The starting design was a 78-residue helical minibinder set against a PQQ-binding-like beta-propeller repeat protein from Streptomyces. No affinity was measured: every structure and binding outcome here is a prediction.

Target sequence: MRAVRTPHRRTAVPGIRSGGHDGRPRPTQRWSAPLGGSATPDDNDRPSCPVATADALYVGGRDGLLHALDPTTGRSKWTYRAAGDFRPTTPAVADGTVYVGNRTDRQGTLHAVDAATGSKRWSVKTGGALGDSYAPIVADGLVYLTNRLGLHAFPTAAGAGRK

Starting binder: MSDEERAIELYDLIEAGNMERVIELLKNDDSYYEVMKEVFKEEGVPPLKKSLFSDPVKAHNAYRLMRHVFRMYFRRNQ

The binder lay across a largely hydrophobic patch of target strands and loops, mainly using its helix 5. From that helix, N61 and R64 hydrogen-bonded to the backbone of target V138 and P136, respectively. Binder R64 also rested on target I137, L65 on Y144, H68 on T146 and M72 on L151. In a binder loop, V45 met target Y144, while K49, along with L52 of helix 4, lay against target D140.

The first variant, H68->I + R76->K, was predicted to bind more tightly and became the parent, the design on which further changes were made. In helix 5, H68 had touched only target T146, whereas I68 also reached L151. Position 76 made no lasting contact as either residue. A branched hydrocarbon plausibly suits this patch better than a polar imidazole, though the two changes were not separated.

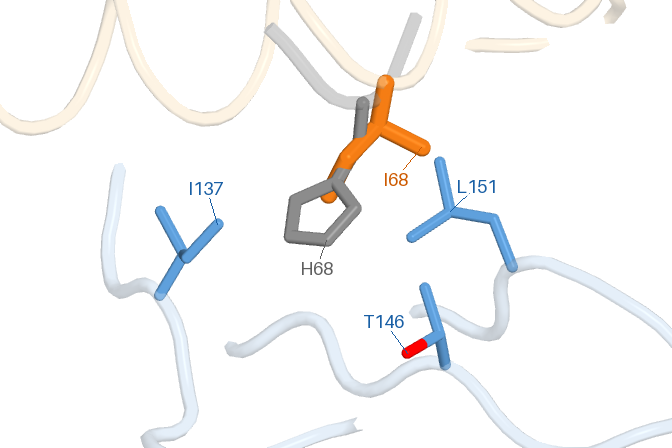
H68->I near target I137, T146 and L151, with the old side chain in gray, the new one in orange and target residues in blue. Here and below, any dashes link polar atoms that lie close in one sampled model; the text counts only contacts that most of the models share.

L52->F + L65->M was computed to be strongly unfavorable. In the parent, L52 lay against target D140 and L65 against Y144 and L151; the variant had no reliable placement. A bulky ring beside a carboxylate, or a more flexible chain on the hydrophobic strands, could have been responsible.

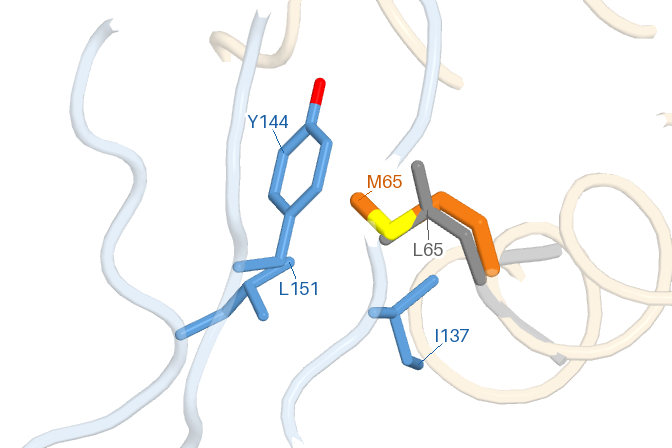
L65->M, overlaid on the parent's pose, with target I137, Y144 and L151.

With P46->S + R64->E, the binder was predicted to bind much more weakly, and its position became uncertain. The loop residue P46 had only grazed target L142 and Y144, while R64 had covered I137. Serine may have loosened the loop, and glutamate would bring a shorter, acidic side chain to a hydrophobic residue.

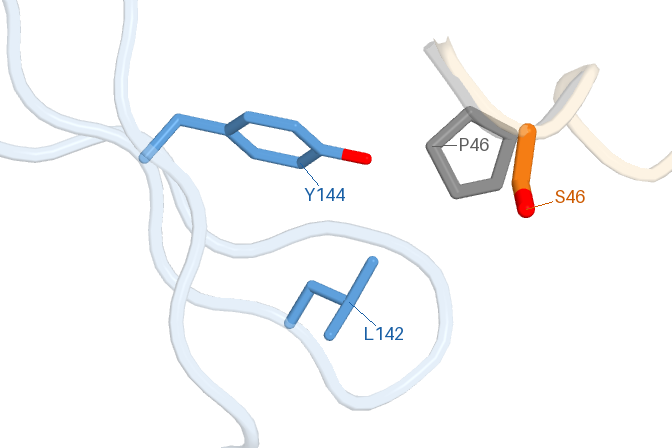
P46->S, overlaid on the parent's pose, beside target L142 and Y144.

L52->I + N61->Y was predicted to destabilize the complex severely. L52 had sat against target D140 and N61 had hydrogen-bonded to the backbone of V138, but the variant could not be placed with confidence. Tyrosine probably cannot reproduce the close approach of a small amide to the main chain, although the branched isoleucine may share the blame.

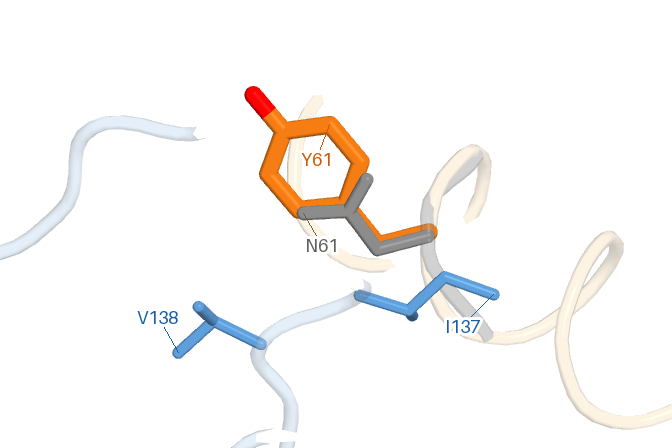
N61->Y, overlaid on the parent's pose, with target I137 and V138.

R64->W + I68->Y was also computed to be highly unfavorable. The parent's R64 and I68 had covered target I137, T146 and L151, and no dependable pose survived their replacement. Large rings on successive turns of helix 5 may have been too bulky to let it settle onto the strands.

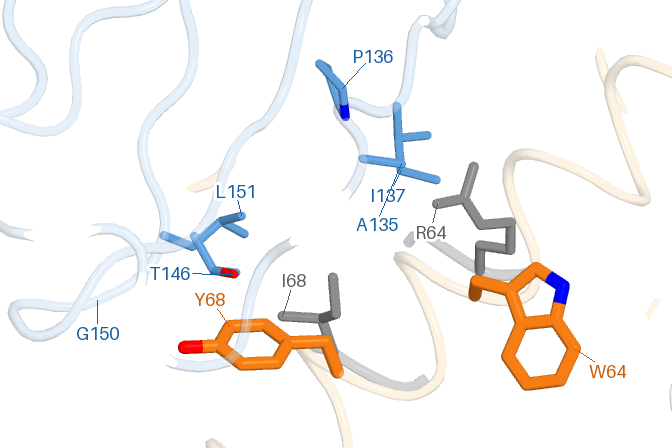
R64->W + I68->Y with target A135, P136, I137, T146, G150 and L151.

V69->A was predicted to bind more weakly. V69, in helix 5, had just brushed target L151, and alanine made no persistent contact. Even this marginal hydrophobic cover seems to have been useful, unless the valine mattered chiefly for the binder's own packing.

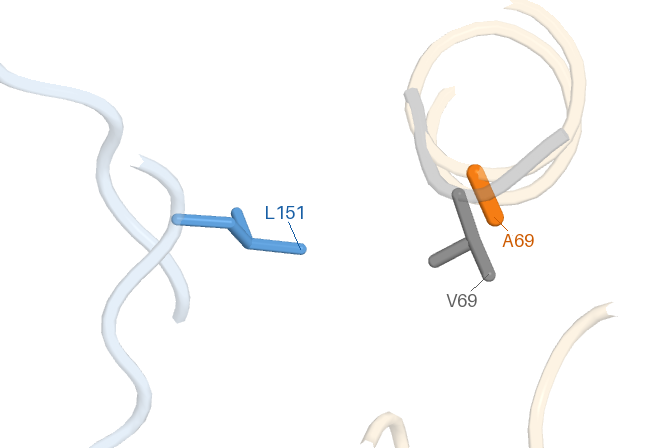
V69->A beside target L151.

The loop change K49->F was computed to be unfavorable. Like the parent's lysine, phenylalanine lay against target D140 and hydrogen-bonded to it through the binder's backbone. Since those contacts held, the cost may have come from losing a positive charge near the aspartate, or from replacing a slender chain with a broader group.

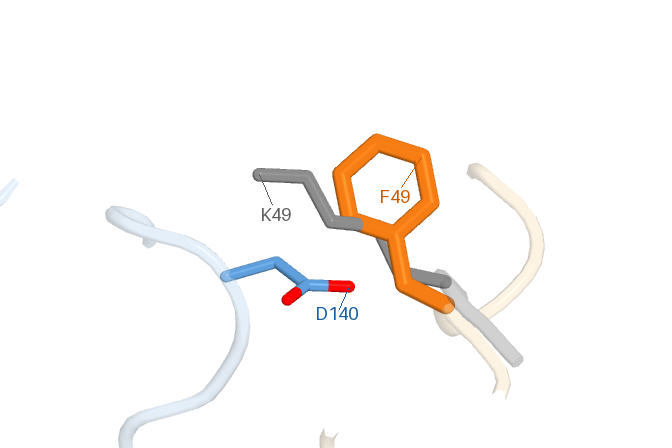
K49->F next to target D140.

At the same position, K49->W was predicted to bind far more weakly. Lysine's packing and backbone bond to target D140 gave way to an uncertain pose. Tryptophan removed the same charge as phenylalanine, so its larger penalty suggests that size mattered too.

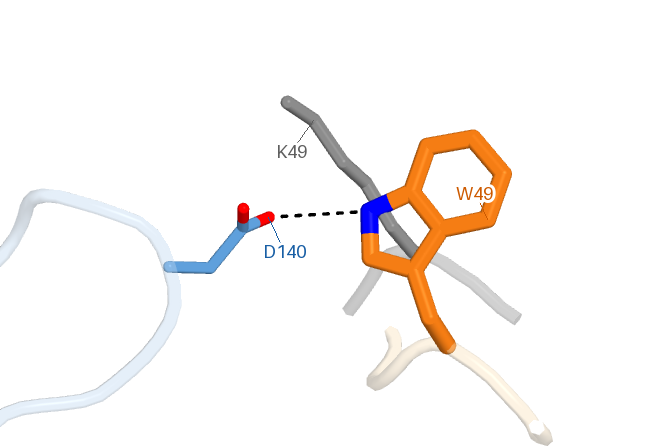
K49->W next to target D140.

L48->K was predicted to destabilize the complex greatly. This loop leucine had only skimmed target A139 and D140, yet the lysine variant had no well-defined binding position. Such light contacts do not explain the loss; perhaps L48 helped to hold the loop in shape.

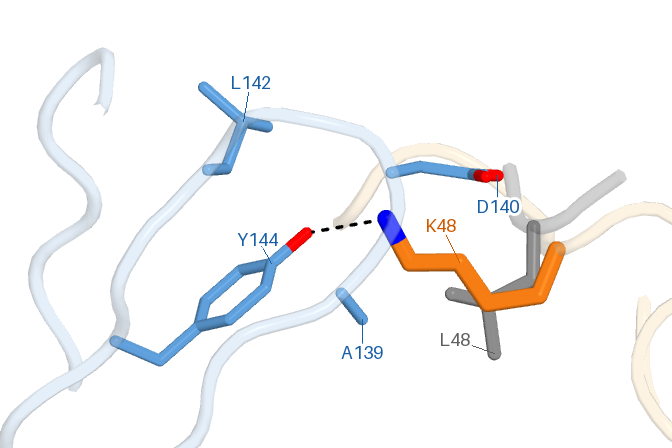
L48->K with target A139, D140, L142 and Y144.

F74->M was predicted to stabilize the complex and was carried into the new parent. Neither residue at this helix 5 position kept any contact with the target, so the interface offers no direct explanation. An adjustment within the binder is one possibility.

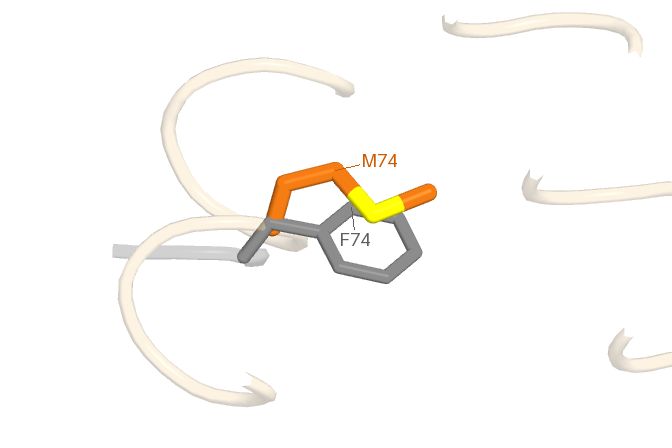
F74->M, with no target residue close enough to be drawn.

The helix 4 change L52->N was predicted to bind much more tightly, and this variant became the parent. Leucine had merely pressed against target D140, whereas asparagine hydrogen-bonded to it. An amide of similar size can donate a hydrogen bond to an aspartate, which probably explains the gain from this single change. The phenylalanine and isoleucine tried here in paired changes had no such donor in their side chains.

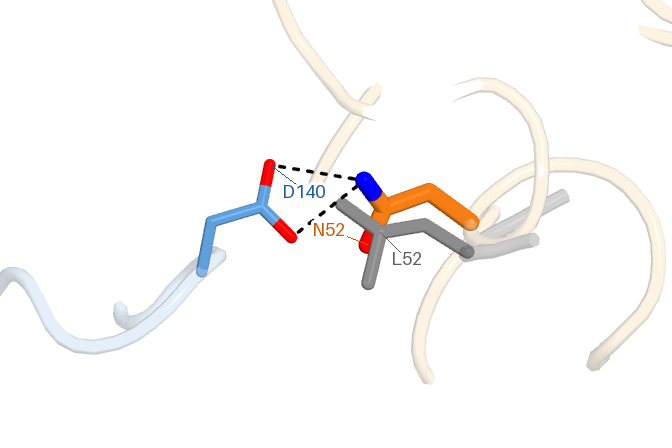
L52->N beside target D140.

P46->V + P47->S was computed to be very unfavorable. P46 had lightly touched target L142 and Y144, and P47 had done the same at D140; without them the pose was unreliable. Consecutive prolines restrict a backbone, so they may have served mainly to shape the loop leading to K49.

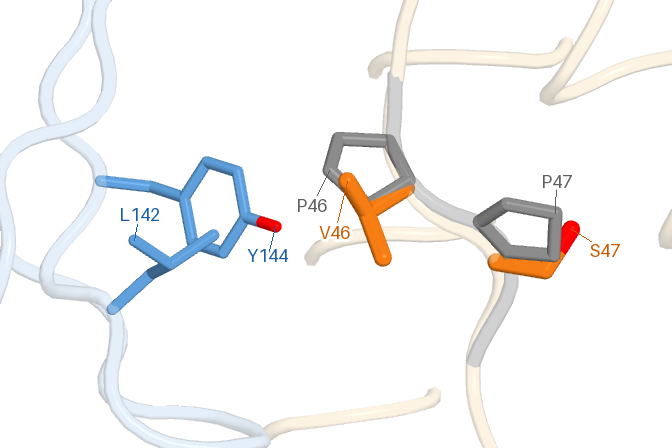
P46->V + P47->S, overlaid on the parent's pose, with target L142 and Y144.

P46->Y alone was predicted to bind much more weakly. Rather than extending proline's faint contact with target L142 and Y144, tyrosine left the binder without a trustworthy placement. Together with the serine and valine variants, this suggests a need for proline's constrained geometry, though only here was the position changed by itself.

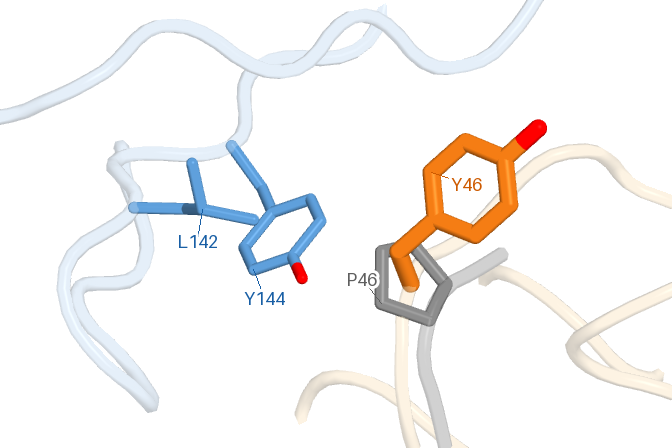
P46->Y near target L142 and Y144.

For L48->P + R64->L, the prediction was a strongly destabilized complex. P48 still grazed target D140 but lost leucine's touch on A139. L64 stayed against I137 but lacked the hydrogen bond that R64, in this parent, made to the backbone of A135. Losing that bond is a plausible cause, as is distortion of the loop by an added proline.

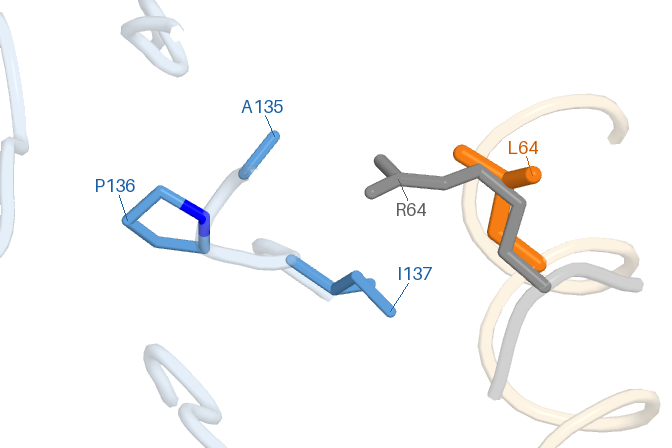
R64->L with target A135, P136 and I137.

P47->R + K49->R was predicted to bind more weakly. R47 remained in marginal contact with target D140, R49 kept both the packing and the backbone bond to it, and binder P46 now settled against L142. The contacts therefore do not account for the decline. Extra positive charge was not enough, perhaps because the loop lost a proline or because arginine is broader than lysine.

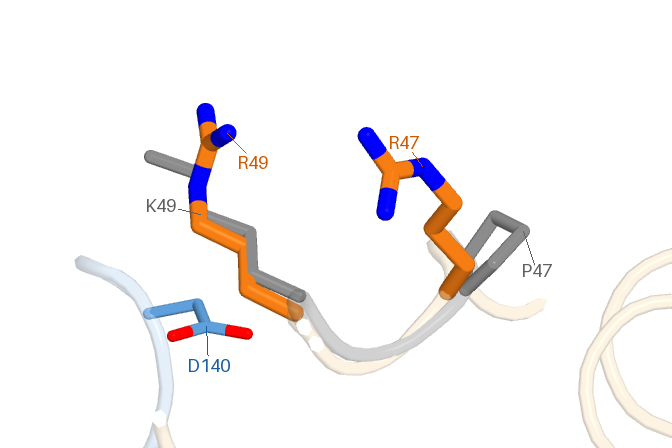
P47->R + K49->R beside target D140.

R64->I + M72->I was computed to be strongly unfavorable. I64 retained the contact with target I137 but not the hydrogen bond to A135, while I72 barely reached L151, on which methionine had rested. Both helix 5 positions appear to need a longer side chain, although their separate contributions are unknown.

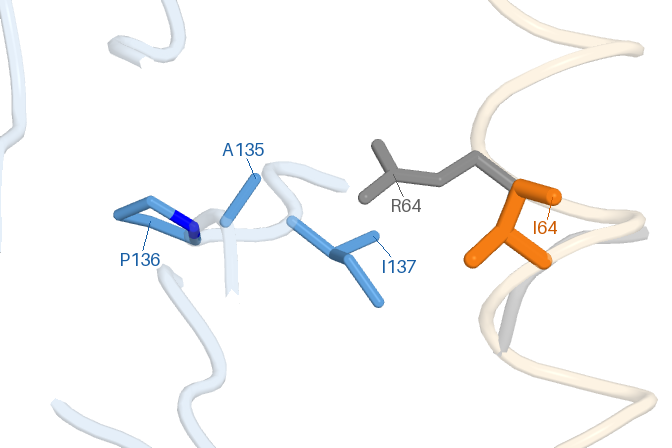
R64->I with target A135, P136 and I137.

The best design overall carried L52->N + H68->I + F74->M + R76->K. It was predicted to bind much more tightly than the starting design, with a confidently modelled interface.

Final binder: MSDEERAIELYDLIEAGNMERVIELLKNDDSYYEVMKEVFKEEGVPPLKKSNFSDPVKAHNAYRLMRIVFRMYMRKNQ

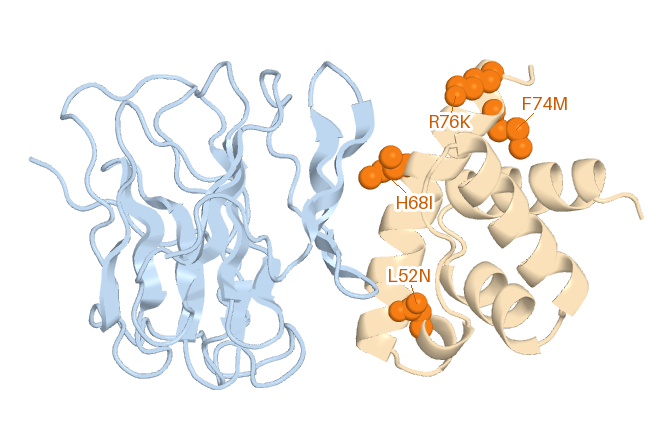
The whole final complex, with the target in pale blue, the binder in pale orange and side chains that differ from the start as orange spheres.

For this target, the predictions favored hydrophobic cover on the strands and hydrogen bonds around its edge. On the binder, that meant V45 and L65 against target Y144, I68 across T146 and L151, and the long M72 on L151, with V69 nearby. The preferred polar partners were a small amide at 61 for the backbone of target V138 and arginine at 64, spanning I137 to reach the backbone of A135. The evidence for 61, 64, 65, 68 and 72 came only from paired changes, and V45 was never varied.

The clearest predicted gain came at target D140, which was best served by asparagine at binder position 52, with lysine kept at 49. The predictions also favored retaining P46, P47 and L48 despite their light contacts, and methionine at 74 for reasons the interface did not reveal. They argued against aromatic side chains at 46 and 49, lysine at 48 and alanine at 69 and, less directly, against large rings on the binding face of helix 5 or the replacement of R64.